User: The target is a Knr4/Smi1-like domain-containing protein from Acinetobacter.

Target sequence: MISNQWNWSDFGLVGDNSGISFEEIEQIESILDIKFPTSYKDLVHYANPAYIEIGCFDYDLDNEGSISDFFPLTISYDHDSVLWHSTNNEHVPKDMVPFARDAGDFLICFDYRESKLKPKIIFLDPFSQDLWIVSDDFENFLKILHA

Starting minibinder: NNLIPNEDEKKLFQEAADLLIKIRALIYSKIKGIGHSPEYKKLAKRLKEIKGILASKGFIVYERLYEIIEQ

Structure prediction before any mutation:
């Protein structure tokens, strides 16, 4: 059920999994010493992880990425979770928090390098360290997703 | 993690690594709309299937694939 201002199906998001409680989200924020965007917290509270049917995005003039899957947000150090990639993946730069990936294992991350409160959305190749800014915040990231 | 793959699991890891290399090459080709191509979708679907199988067996799949590709 959408208990807030979002109709997730309008963004191609499918909520078949149980969501995470706001209390558990706060615990992860404390561990990482950051604040997740409100729209991201609403999404994972709705479904964790959500699945995406429409998930392409443009990340520069000539390039298009696509979301393969969102990482689950969980307090346990699950191997493909947001927490694991943020704390155990040596290929993720400091102050970046991966929340999803593409089919090529490029990471889609919250970029907290300039603010613990208002992260930008970046696309990172952890193998090469190539990095692109995708959008100014998570809400805009969702709005730019297309088929 | 400490799991040691058996021969079938080693083959799956190698197949996944090969798929990942091909997918990465397609991404870096910079062709607009590459994620809609039948080739990309076929490779991505198979890779996701293999990752699911290996993860269900307890492997840290990302870590193992990265080790294979770096060699």
């Amino acid at each position: 059920m959408i208990s807030n201002q979002w109709n997730w199906s309008d963004f191609g998001l499918v909520g078949d999994n149980s969501g995470i409680s706001f209390e558990e989200i706060e615990q992860i924020e404390s561990i990482l010493d950051i604040k997740f965007p409100t729209s991201y917290k609403d999404l994972v509270h709705y479904a964790n992880p959500a699945y995406i049917e429409i998930g392409c995005f443009d990340y520069d003039l000539d390039n298009e990425g696509s979301i393969s899957d969102f990482f689950p947000l969980t307090i346990s150090y699950d191997h493909d979770s947001v927490l694991w990639h943020s704390t155990n993946n040596e290929h993720v730069p400091k102050d970046m928090v991966p929340f999803a990936r593409d089919a090529g294992d490029f990471l889609i991350c919250f970029d907290y390098r300039e603010s613990k409160l208002k992260p930008k959305i970046i696309f990172l190749d952890p193998f090469s360290q190539d990095l692109w800014i995708v959008s100014d915040d998570f809400e805009n990231f969702l709005k730019i997703l297309h088929a | 993690n400490n799991l040691i793959p058996n021969e079938d699991e080693k083959k799956l890891f190698q197949e996944a690594a090969d798929l990942l290399i091909k997918i990465r090459a397609l991404i870096y080709s910079k062709i607009k709309g590459i994620g809609h191509s039948p080739e990309y979708k076929k490779l991505a679907k198979r890779l996701k299937e293999i990752k699911g199988i290996l993860a269900s067996k307890g492997f840290i799949v990302y870590e193992r694939l990265y080790e294979i590709i770096e060699q």

Model: All structures and binding effects here are computed predictions, with no experimental measurements behind them.

User: What does p.Tyr62Lys do in the binder's third helix?

Model: The modelled interaction gets much weaker. Tyr62 rests against the target's Trp84, His85 and Asn89 and hydrogen-bonds to Asn89 and His91. With lysine, the binder cannot be placed reliably, so its new contacts are unknown. A long, charged side chain may suit this partly aromatic patch poorly.

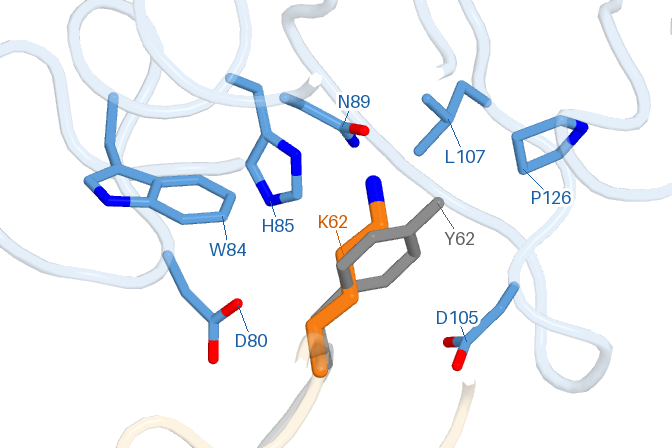
Binder p.Tyr62Lys is overlaid on the earlier pose, with the old side chain gray, the new one orange, and target residues including Trp84, His85 and Asn89 blue. The close-ups each come from a single predicted structure, whose polar contacts are dashed; the description keeps to bonds found in a majority of the models.

User: What about p.Ile60Ala, in the loop before that helix?

Model: This variant ranks higher and becomes the parent sequence. Isoleucine touches the target's His79 and Trp84, whereas alanine reaches only His79. Binder Tyr28 also loses contact with target Trp132. Lost contacts hardly explain a gain, but a smaller side chain may let the loop settle more comfortably.

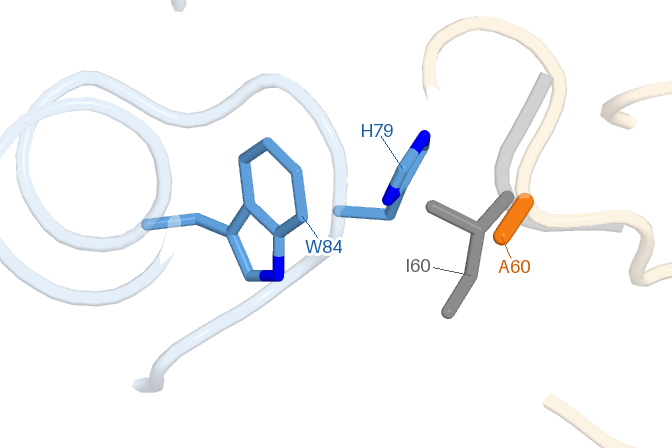
Binder p.Ile60Ala is shown beside target His79 and Trp84.

User: How does p.Tyr66Trp fare in the third helix?

Model: It ranks about the same, so tyrosine stays. Both rings lie against the target's His91 and Phe127 and hydrogen-bond to His91. Tryptophan touches target Pro126 without tyrosine's hydrogen bond to its backbone, suggesting that either aromatic residue can serve here.

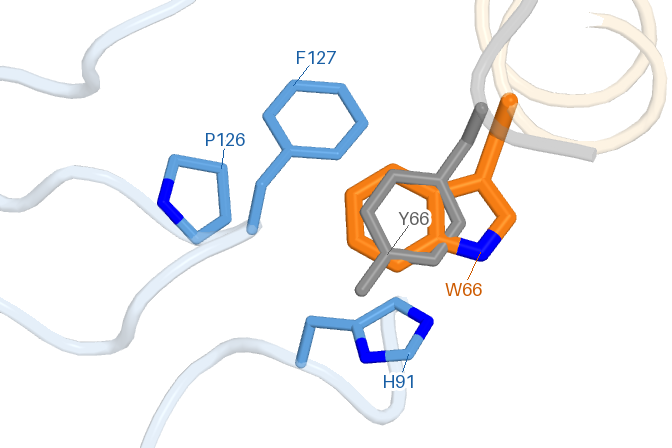
Binder p.Tyr66Trp is shown with target His91, Pro126 and Phe127.

User: And p.Gly52Asn, in the second helix?

Model: The ranking is essentially unchanged, and glycine is kept. Neither residue makes a lasting contact with the target, which probably explains the indifference.

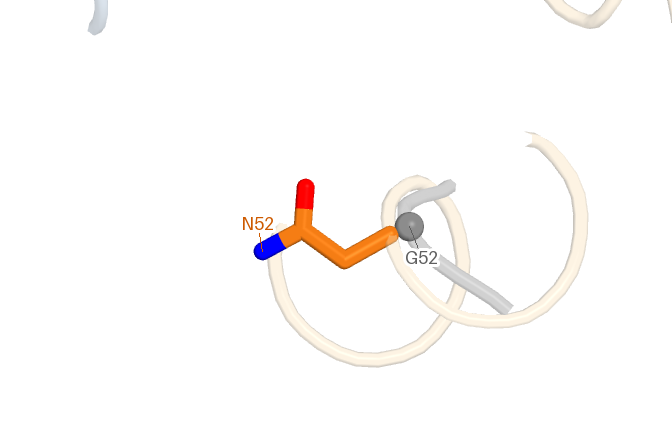
Binder p.Gly52Asn has no target residue near enough to draw.

User: What happens with p.Leu20Tyr in the first helix?

Model: It is predicted to destabilize the complex severely. Leucine fits against the target's Gly104 and Asp105, while the variant has no dependable bound arrangement. The likely cause is crowding, since a surface this close to the target's backbone may leave no room for a rigid ring.

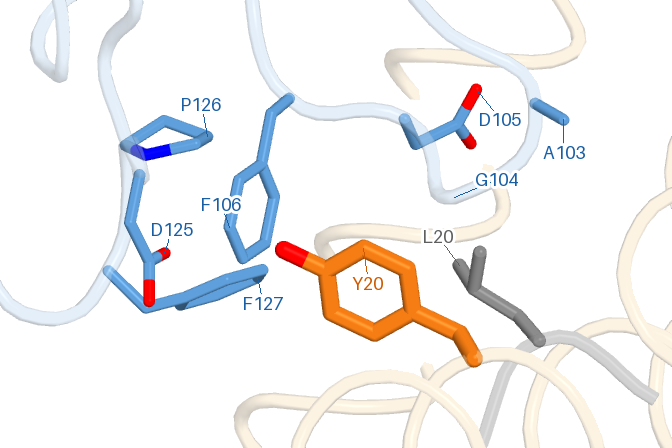
Binder p.Leu20Tyr appears among target residues including Gly104, Asp105 and Phe106.

User: Back in the loop, what does p.Ala60Val do?

Model: The modelled interface deteriorates, so alanine stays. Valine keeps the contact with target His79 and reaches Trp84, as isoleucine does. Among other shifts, binder Lys48 loses its hydrogen bond to the backbone of target Ser68. Both branched residues rank below alanine, which suggests that space here is limited.

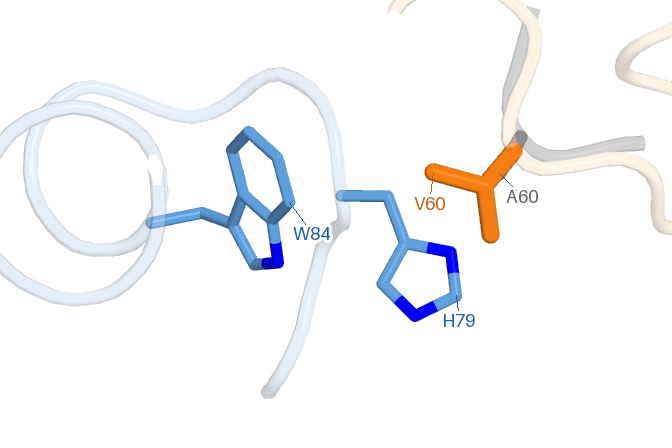
Binder p.Ala60Val is drawn with target His79 and Trp84.

User: How about p.Lys51Gln in the second helix?

Model: That variant ranks far lower. Lysine forms a salt bridge with target Asp105, despite lying near the positive Arg101. Neutral glutamine only grazes these residues. Losing the salt bridge apparently costs much more than relieving the repulsion returns.

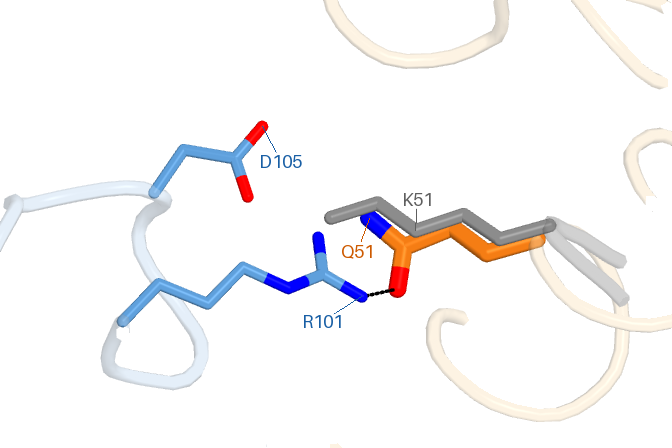
Binder p.Lys51Gln is shown near target Arg101 and Asp105.

User: And p.Lys51Arg at the same position?

Model: The modelled interaction gets stronger, and arginine joins the parent sequence. It keeps the salt bridge to target Asp105 and remains near Arg101. Elsewhere, binder Lys48 gains a salt bridge to target Asp69, and binder Asn1 meets target His79. Binder Arg24 trades contact with target Phe106 for a hydrogen bond to the Gly104 backbone. Arginine's broader charged group may pair better with aspartate, though these other shifts could contribute.

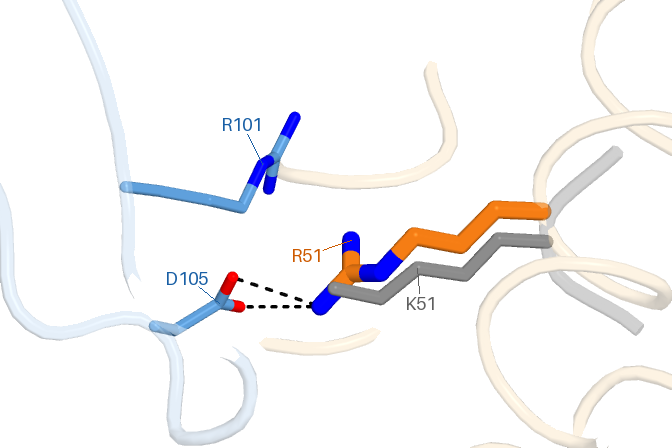
Binder p.Lys51Arg is shown near target Arg101 and Asp105.

User: What does p.Tyr62Thr do in the third helix?

Model: It ranks level with the parent sequence and is not carried forward. Tyrosine's contacts with target Trp84, His85, Asn89 and Asp105 give way to hydrogen bonds with Asp80 and Arg101, plus one from threonine's backbone to His79. Binder Tyr66 also switches its hydrogen bonding to target Asn89. This polar network seems to compensate for the ring, so lost aromaticity alone is unlikely to explain the lysine result.

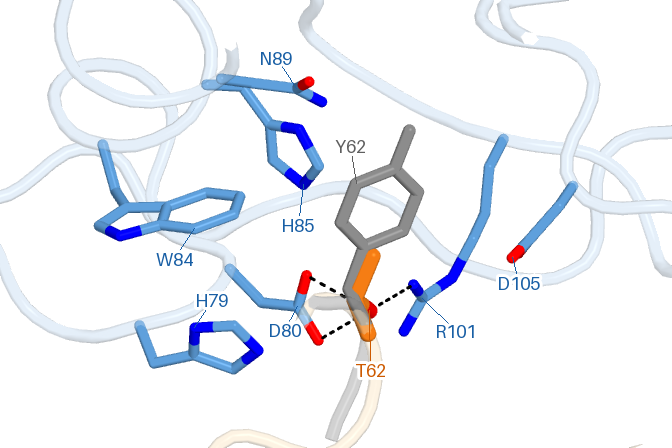
Binder p.Tyr62Thr appears with target residues including His79, Asp80, Trp84 and Arg101.

User: What about p.Gly35Phe, in the loop between the first two helices?

Model: This change is predicted to stabilize the complex and enters the parent sequence. Glycine has no persistent target contact, whereas phenylalanine lies across the target's Cys56, Glu64, Gly65 and Ser66. Covering this strand surface plausibly gives the loop an extra foothold.

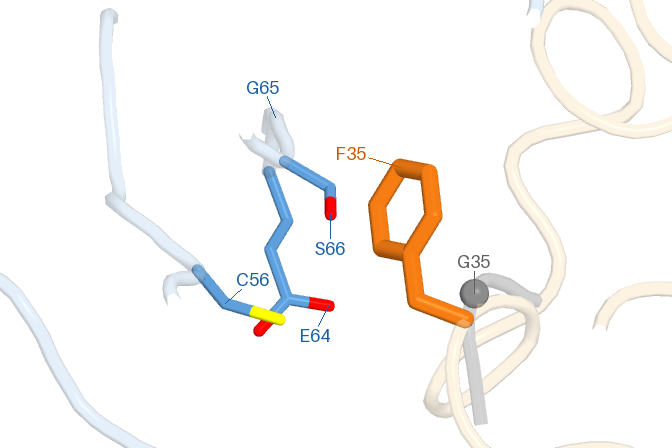
Binder p.Gly35Phe is drawn with target Cys56, Glu64, Gly65 and Ser66.

User: Next door, how does p.His36Asn fare?

Model: The modelled interaction holds steady, and histidine stays. It leans on target Ala147, while asparagine only brushes Ala147 and Cys56. The backbone of binder Gly33 gains a hydrogen bond to target Glu64, so the histidine contact may be either minor or offset.

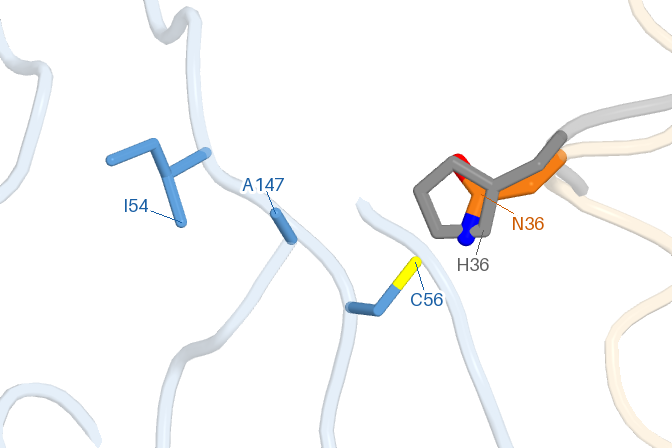
Binder p.His36Asn is shown beside target Ile54, Cys56 and Ala147.

User: What does p.Tyr62Thr do now that the binder carries Phe35?

Model: Again the ranking hardly moves, and tyrosine is retained. Threonine replaces the ring's contacts with the same hydrogen bonds to target His79, Asp80 and Arg101. The loop change appears to have little influence on this site.

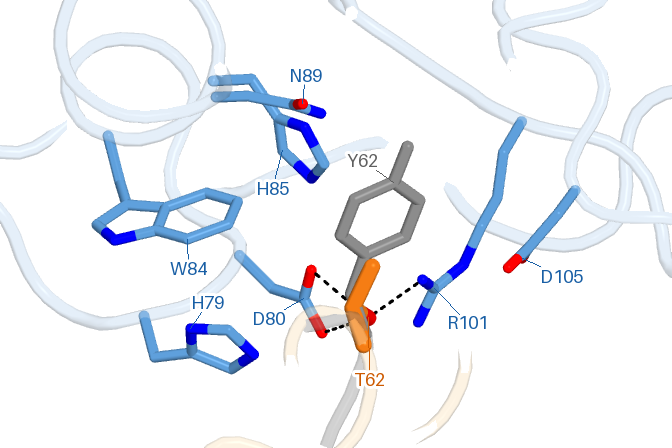
Binder p.Tyr62Thr is drawn among target residues including His79, Asp80, Trp84 and Arg101.

User: And p.Tyr66Gln, a turn further along the helix?

Model: The modelled interaction gets weaker. Glutamine still touches target Phe127 and hydrogen-bonds to Asp105, but gives up His91 and Pro126. Binder Ile69 and Glu70 also lose contact with target Phe127, and binder Arg24 loses its salt bridge to target Asp125. Since tryptophan is tolerated, a large ring probably helps seat this whole region.

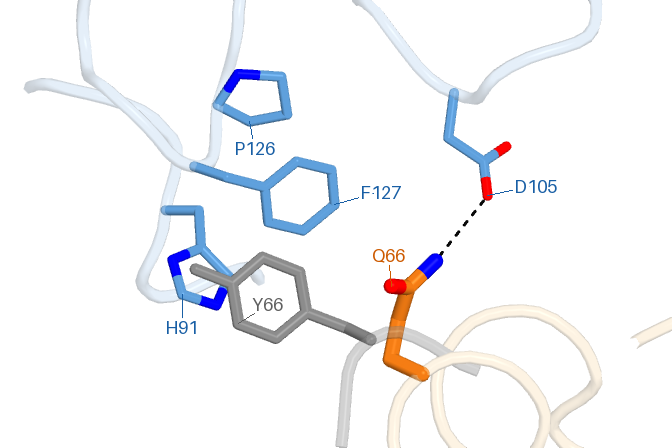
Binder p.Tyr66Gln appears with target His91, Asp105, Pro126 and Phe127.

User: What happens with p.Glu63Trp in the same helix?

Model: It ranks lower, so glutamate remains. Glutamate touches target Trp84, and tryptophan extends to Glu90 and His91 as well. However, binder Tyr66 loses its hydrogen bonds to target His91 and the Pro126 backbone. The added bulk may gain its contacts at a neighbour's expense.

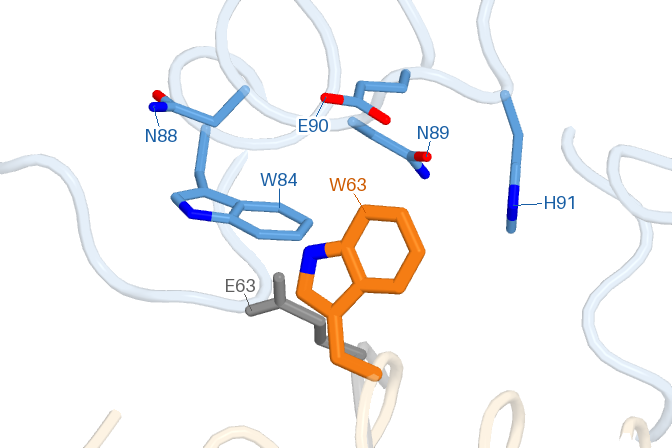
Binder p.Glu63Trp is shown with target residues including Trp84, Glu90 and His91.

User: How does the loop change p.Phe35Val compare?

Model: The two rank about equally, and phenylalanine is kept. Valine retains contact with target Glu64 and Ser66 but not Cys56 or Gly65. A smaller hydrophobic side chain therefore seems sufficient.

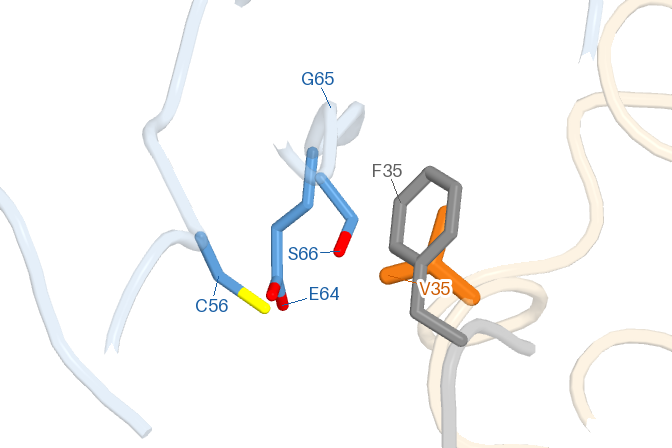
Binder p.Phe35Val is drawn with target Cys56, Glu64, Gly65 and Ser66.

User: What about p.Lys48Met in the second helix?

Model: The predicted stability is much the same, so lysine stays. Methionine rests against target Asp69, giving up lysine's salt bridge to it and the hydrogen bond to the Ser68 backbone. Charge appears far less important here than at binder position 51.

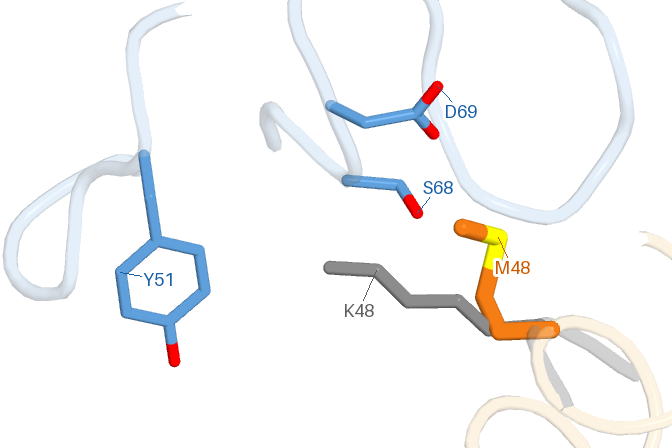
Binder p.Lys48Met is shown beside target Tyr51, Ser68 and Asp69.

User: Which design comes out best overall?

Model: The parent sequence carrying p.Gly35Phe + p.Lys51Arg + p.Ile60Ala, which ranks far higher than the start and has a confidently predicted interface.

Its sequence is: NNLIPNEDEKKLFQEAADLLIKIRALIYSKIKGIFHSPEYKKLAKRLKEIRGILASKGFAVYERLYEIIEQ

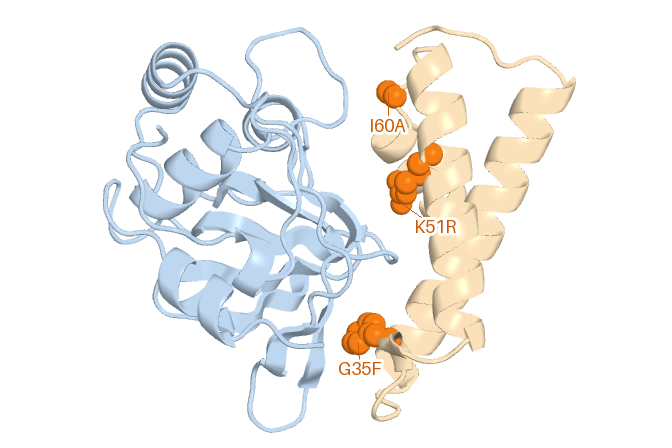
The whole final complex shows the target in pale blue and the binder in pale orange, with side chains that differ from the start as orange spheres.

User: What does this target want from a binder?

Model: The predictions favor leucine at binder position 20, against target Gly104 and Asp105, and a positive charge at 51, preferably arginine, to pair with Asp105. They also favor an aromatic ring at 66 against target His91 and Phe127, a small alanine at 60, and phenylalanine or valine at 35. Position 62 accepts either tyrosine's broad contact or threonine's hydrogen bonds. Binder Ile23, Arg24, Ile27 and Tyr28 line the modelled interface around target Ala103, Phe106 and Asp125, though no variant tests them directly.

Binder positions 36, 48 and 52 tolerate the changes tried. The predictions argue most strongly against tyrosine at 20, glutamine at 51 and lysine at 62, and also against branched side chains at 60, tryptophan at 63 and glutamine at 66.